Changing an antibody Fv against YoeB

A phenylalanine on a helix, with several side chains of the antibody's CDR-H3 loop gathered around it, marks this site on the putative mRNA interferase YoeB from Ferruginivarius sediminum. All structures and shifts in binding described here come from calculation, not experiment.

Target sequence: MRRVEFSSVARRQLARVAKKRPELLSAVFESVADLRLDPFGGLNKPEPLRGSYQGYWSIRLNKKDRLVYTVADDSILVYSVEGHYNDH

Starting design: VH: EVQLVESGGGLVQPGGSLRLSCAASGFTISSLKYHWVRQAPGKGLEWVAYINSYSDDISYADSVKGRFTISADTSKNTAYLQMNSLRAEDTAVYYCARRVVKYDITVIRVDIELIYYWGQGTLVTVSS VL: DIQMTQSPSSLSASVGDRVTITCRASQSIRDYLAWYQQKPGKAPKLLIYSASSLGSGVPSRFSGSRSGTDFTLTISSLQPEDFATYYCQQEYSAPRTFGQGTKVEIK

Binder residues carry the prefix VH or VL, and residues without a prefix belong to YoeB. Numbering is sequential along each chain. Each step alters the incumbent, the best design so far.

Step 1 is VH I112L + VL E91Q. In CDR-H3, VH I112 rests on V32 and A33, while VL E91 in CDR-L3 only grazes L43. The predicted effect is neutral, and the starting design stays. The leucine lies against R36 instead, the glutamine makes no lasting contact, and VL Y32 gains a hydrogen bond to the G41 backbone. This looks like an even trade.

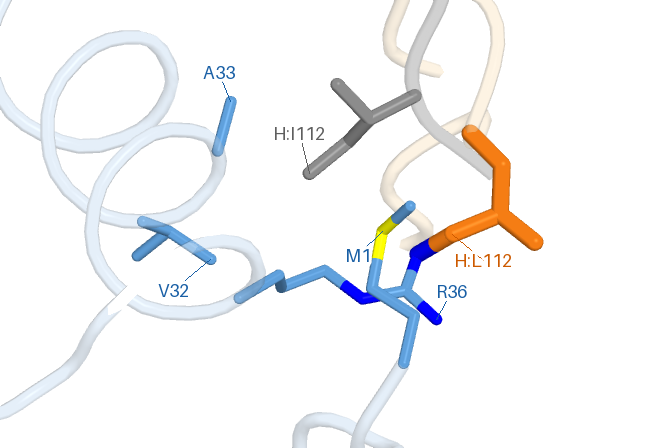
VH I112L beside V32, A33 and R36, with the old side chain gray, the new one orange and target residues blue. The close-ups each come from a single predicted structure, whose polar contacts are dashed; the discussion ignores those that don't recur across predictions.

Step 2 combines VH D57F + VH I105Y. The CDR-H2 aspartate brushes L43, and the CDR-H3 isoleucine sits against F29, the helix phenylalanine. The calculation disfavors the pair. The variant cannot be placed reliably on the target, so there are no contacts to show which of the larger side chains causes trouble.

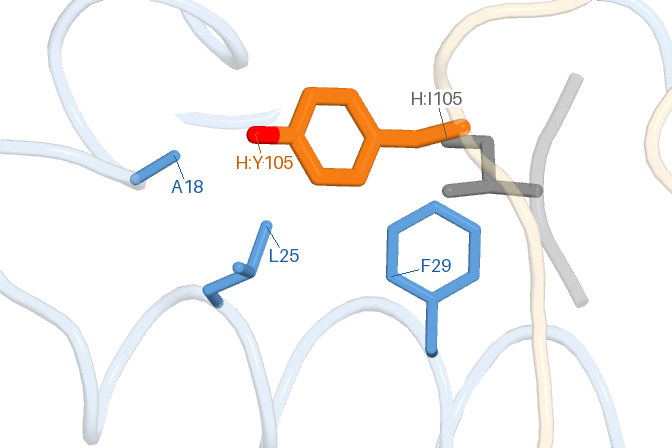
VH I105Y with A18, L25 and F29.

Step 3, VH Y54F + VH S55A, removes neighboring hydroxyls in CDR-H2. The tyrosine lies among E23, L24, A27, L61 and N62 and hydrogen bonds to N62, while the serine has a backbone hydrogen bond with R60. The predicted effect is negative. Lost polar interactions or an altered loop shape could be responsible, but no dependable model of the complex emerges.

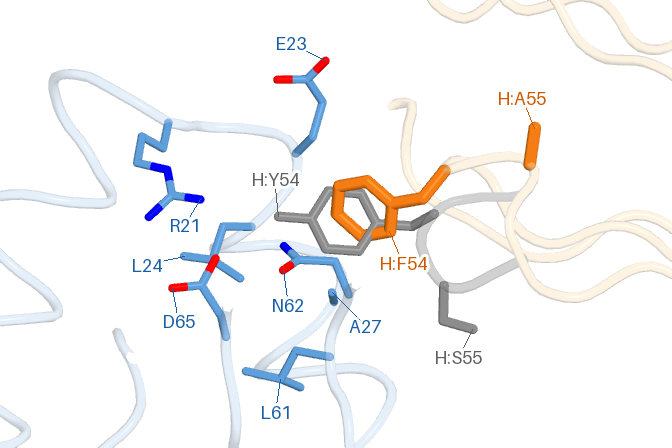
VH Y54F + VH S55A near E23, L24, A27, L61 and N62.

Step 4 makes VH Y103N + VL S50L. The CDR-H3 tyrosine leans on F29, and the CDR-L2 serine just reaches L37. This is disfavored by the calculation, and the binding geometry is left uncertain. Losing a ring beside F29 is a plausible cost, though the VL change may contribute.

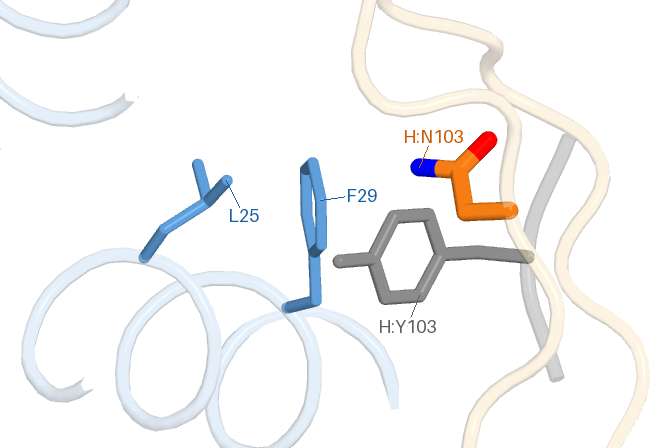
VH Y103N next to L25 and F29.

Step 5 is VH V110P + VL Y32F. The CDR-H3 valine touches F6 and F29, and the CDR-L1 tyrosine touches D38. The predicted effect is strongly positive, and this variant becomes the incumbent. Proline keeps the valine's partners, while phenylalanine spreads across D34, L37 and D38. VL Y92 now meets D38 and hydrogen bonds to it, and VH I112 reaches R36, although VH K33 loses its salt bridge to D34 and VH V101 leaves A33. Proline may stiffen the long loop, and the ring may settle closer without its hydroxyl, but their shares cannot be separated.

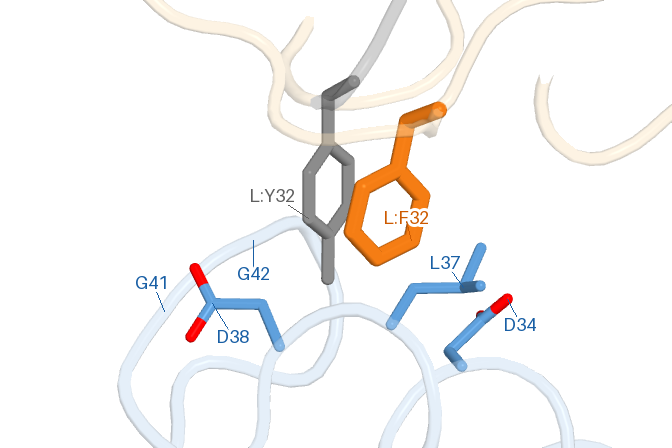
VL Y32F with D34, L37, D38, G41 and G42.

Step 6 pairs VH Y54F + VH R109Y. In the incumbent, the tyrosine hydrogen bonds to N62 and the L24 backbone, and the CDR-H3 arginine presses against R3, another positive charge. The calculation favors the pair, and both changes are kept. VH F54 retains the ring's packing without those hydrogen bonds. VH Y109 lies on the strand residues R3 and E5 and hydrogen bonds to E5, so relief of charge repulsion is a likely contributor. VH Y54F, also part of step 3, is evidently acceptable in this setting.

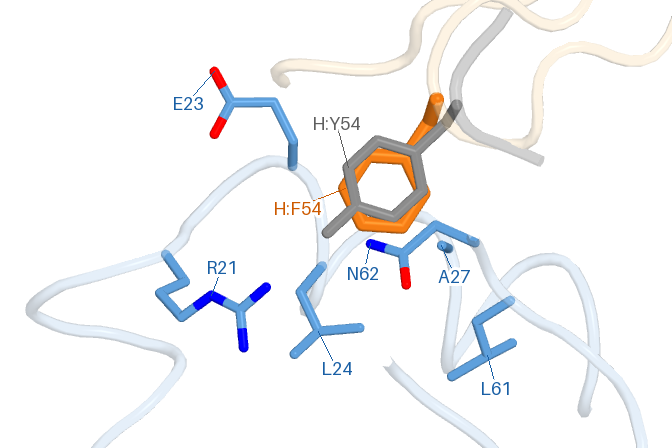
VH Y54F among E23, L24, A27, L61 and N62.

Step 7 brings VH I108V + VH I112P, both in CDR-H3. VH I108 skims V4, E5, F6 and R11, while VH I112 covers F29, V32, A33 and R36. The predicted effect is positive, giving a new incumbent. The valine remains peripheral, and the proline keeps F29, V32 and A33. VH V107 gains a backbone hydrogen bond to R11, VH Y103 reaches S26 and VH I29 reaches P22, while VH Y109 loses its hydrogen bond to E5. Such scattered shifts suggest a better seated loop, perhaps because proline restricts the backbone.

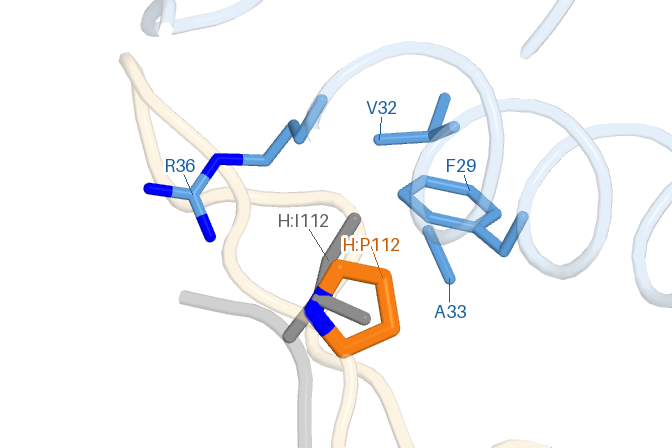
VH I112P against F29, V32, A33 and R36.

Step 8 is VH I29S + VH I115T. VH I29, in CDR-H1, contacts P22 and E23, whereas VH I115, in CDR-H3, has no stable partner on YoeB. The pair is disfavored by the calculation. Serine only grazes S26, and threonine also stays off the target. The cost could be lost packing at the start of the helix or weaker support for CDR-H3 within the antibody.

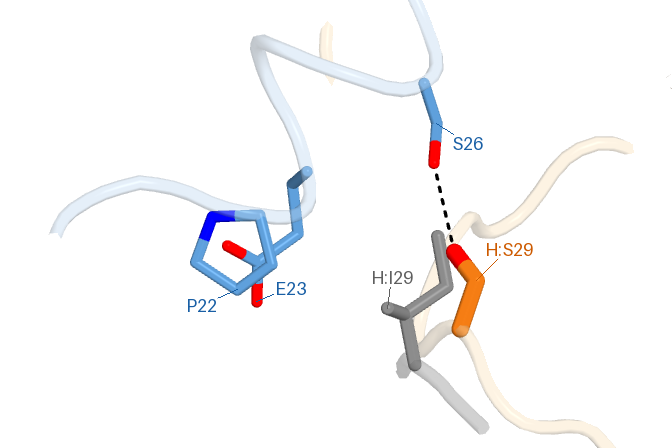
VH I29S near P22, E23 and S26.

Step 9 tries VH I29S + VH D111S. The isoleucine again starts on P22 and E23, and the CDR-H3 aspartate forms a salt bridge with R36. The calculation finds little difference, so the incumbent stands. VH S29 hydrogen bonds to S26, VH S111 hydrogen bonds to R36, and VH S30 picks up E23, which may replace what is lost. This casts suspicion on VH I115T in step 8, unless VH D111S is offsetting a cost here.

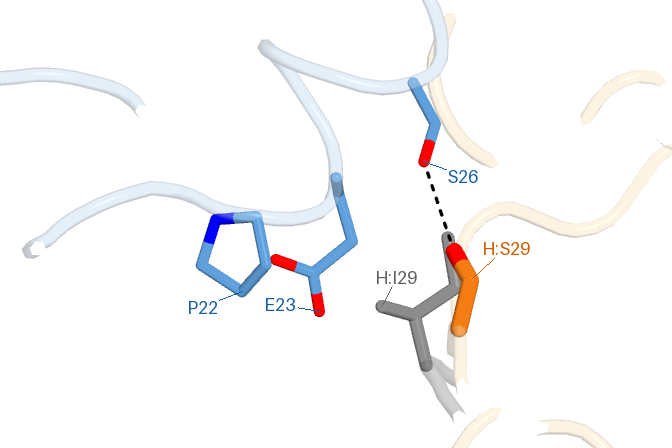
VH I29S with P22, E23 and S26.

Step 10 makes VH Y103F + VH P110V. The tyrosine spans L25, S26 and F29, and the proline nestles against F6, F29 and V32. Here the predicted effect is strongly negative. Phenylalanine loses S26 and valine loses V32, despite a new backbone hydrogen bond with V4. VH P112 also slips off F29. Together with step 5, this suggests that VH P110 shapes the loop, though the missing hydroxyl may matter too.

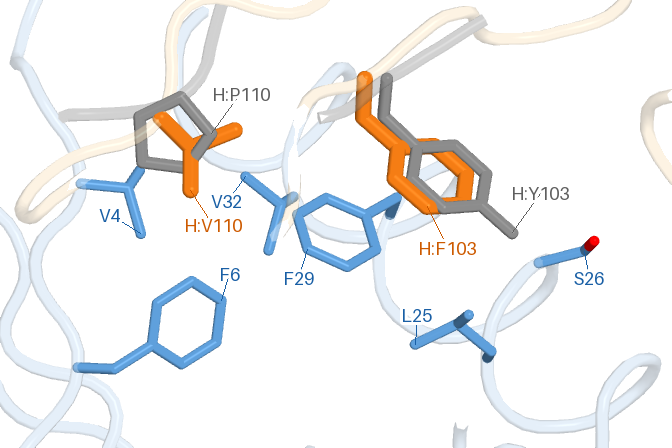
VH Y103F + VH P110V with V4, F6, L25, S26, F29 and V32.

Step 11 applies VH F54Y + VH Y109R. The phenylalanine sits among E23, L24, A27, L61 and N62, and the tyrosine on R3 and E5. The calculation disfavors this reversal of step 6. The hydrogen bonds to L24 and N62 return and the arginine forms a salt bridge with E5, but it is again close to R3, and VH P112 loses F29. The added polar bonds apparently fail to repay the repulsion or the cost of shedding water.

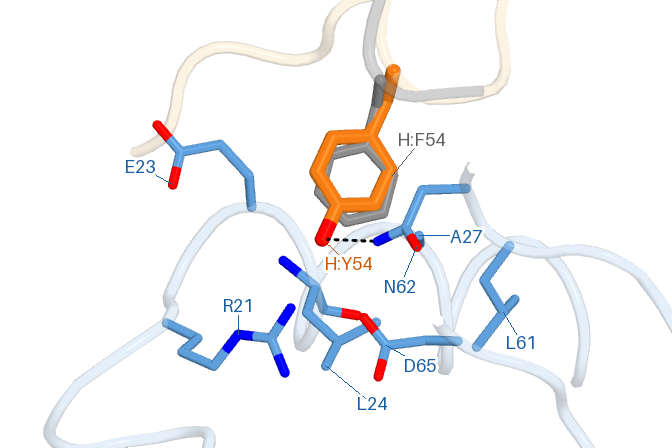
VH F54Y beside E23, L24, A27, L61 and N62.

Step 12, VH Y109S + VL F32V, replaces the ring on R3 and E5 and the ring on D34, L37 and D38. It is heavily disfavored by the calculation. Serine hydrogen bonds to the V4 backbone but gives up the tyrosine's packing, and valine has no persistent target contact. Both side chains are probably too short to cover their patches, and either could dominate the loss.

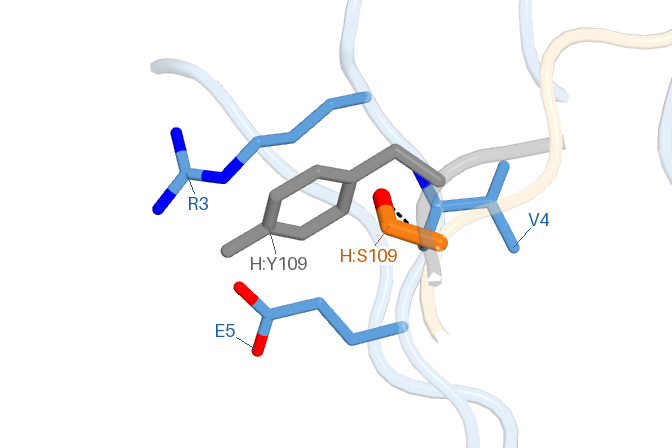
VH Y109S alongside R3, V4 and E5.

Step 13 is VH I29F + VH P112L. The isoleucine touches P22 and E23, and the proline F29, V32 and A33. The predicted effect is negative. Phenylalanine finds no regular partner. Leucine keeps the proline's contacts and adds packing and a backbone hydrogen bond with R36, but VH P110 leaves V32 and VH D111 no longer rests against R36. A rearranged CDR-H3, the lost CDR-H1 contact or both may outweigh the gain.

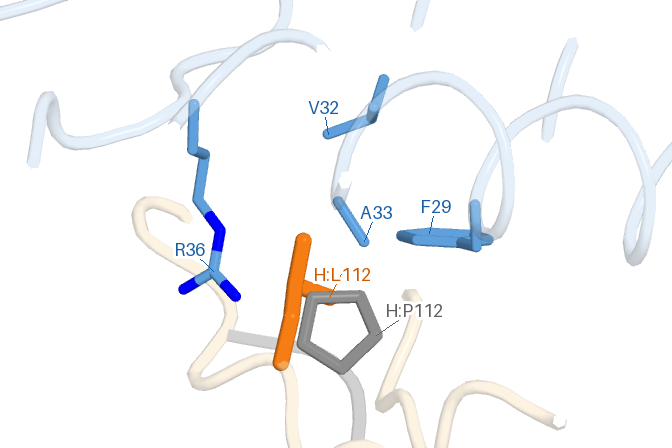
VH P112L with F29, V32, A33 and R36.

Step 14 combines VH Y103S + VL A94V. The tyrosine lies along L25, S26 and F29, and the CDR-L3 alanine brushes L43. The calculation gives a large negative effect. Serine retains only F29, while valine is as marginal as the alanine was. Farther along CDR-H3, VH V107 loses its bond to R11 and VH Y109 comes off R3 and E5, suggesting that the ring of VH Y103 helps position the whole loop.

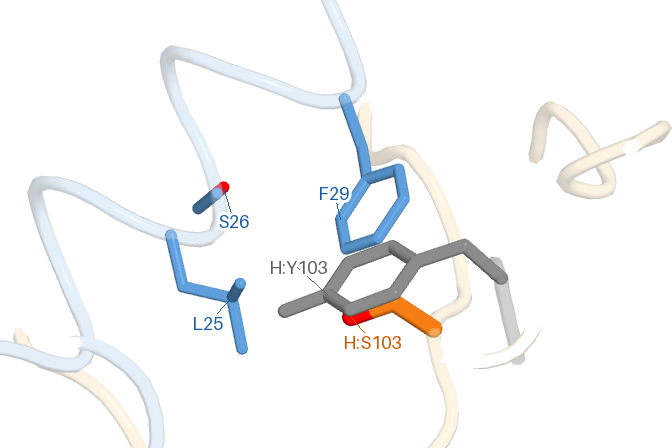
VH Y103S near L25, S26 and F29.

Step 15 makes VH F54I + VH Y109R. The phenylalanine bridges E23, L24 and A27 on the helix and L61 and N62 on a loop, and the tyrosine covers R3 and E5. The predicted effect is strongly negative. Isoleucine holds only N62, and arginine again pairs with E5 while close to R3. This variant differs from that of step 11 only at VH 54, so its larger loss points to the value of a broad aromatic ring there.

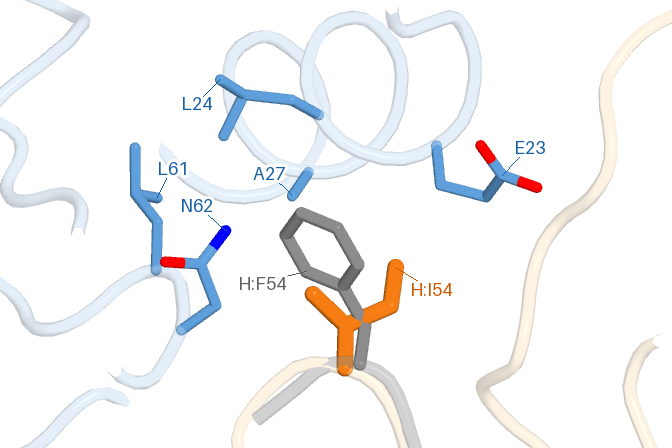
VH F54I among E23, L24, A27, L61 and N62.

The best design overall is the incumbent from step 7, carrying VH Y54F + VH I108V + VH R109Y + VH V110P + VH I112P + VL Y32F. Its predicted binding is far better than that of the starting design, and its interface is modelled with confidence.

Final design: VH: EVQLVESGGGLVQPGGSLRLSCAASGFTISSLKYHWVRQAPGKGLEWVAYINSFSDDISYADSVKGRFTISADTSKNTAYLQMNSLRAEDTAVYYCARRVVKYDITVVYPDPELIYYWGQGTLVTVSS VL: DIQMTQSPSSLSASVGDRVTITCRASQSIRDFLAWYQQKPGKAPKLLIYSASSLGSGVPSRFSGSRSGTDFTLTISSLQPEDFATYYCQQEYSAPRTFGQGTKVEIK

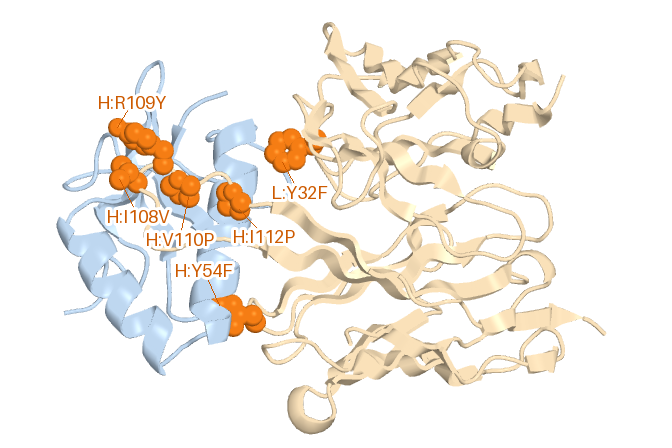
The whole final complex, with YoeB pale blue, the binder pale orange and side chains that differ from the start as orange spheres.

Against YoeB, the predictions favor a CDR-H3 that wraps the hydrophobic patch around F29, with tyrosine at VH 103 and prolines at VH 110 and VH 112. Around this core they favor aromatic rings: phenylalanine at VH 54 between helix and loop, tyrosine at VH 109 over R3 and E5, and phenylalanine at VL 32 beside L37. Salt bridges from VH K33 to E30, VH R99 to D34 and VH D111 to R36 accompany the packing, though the last appears replaceable by a hydrogen bond. Because the changes come in pairs, most single-position preferences remain inferences. The predictions argue against shrinking those rings, removing the prolines, placing a positive charge beside R3, or giving up core packing to gain a hydrogen bond.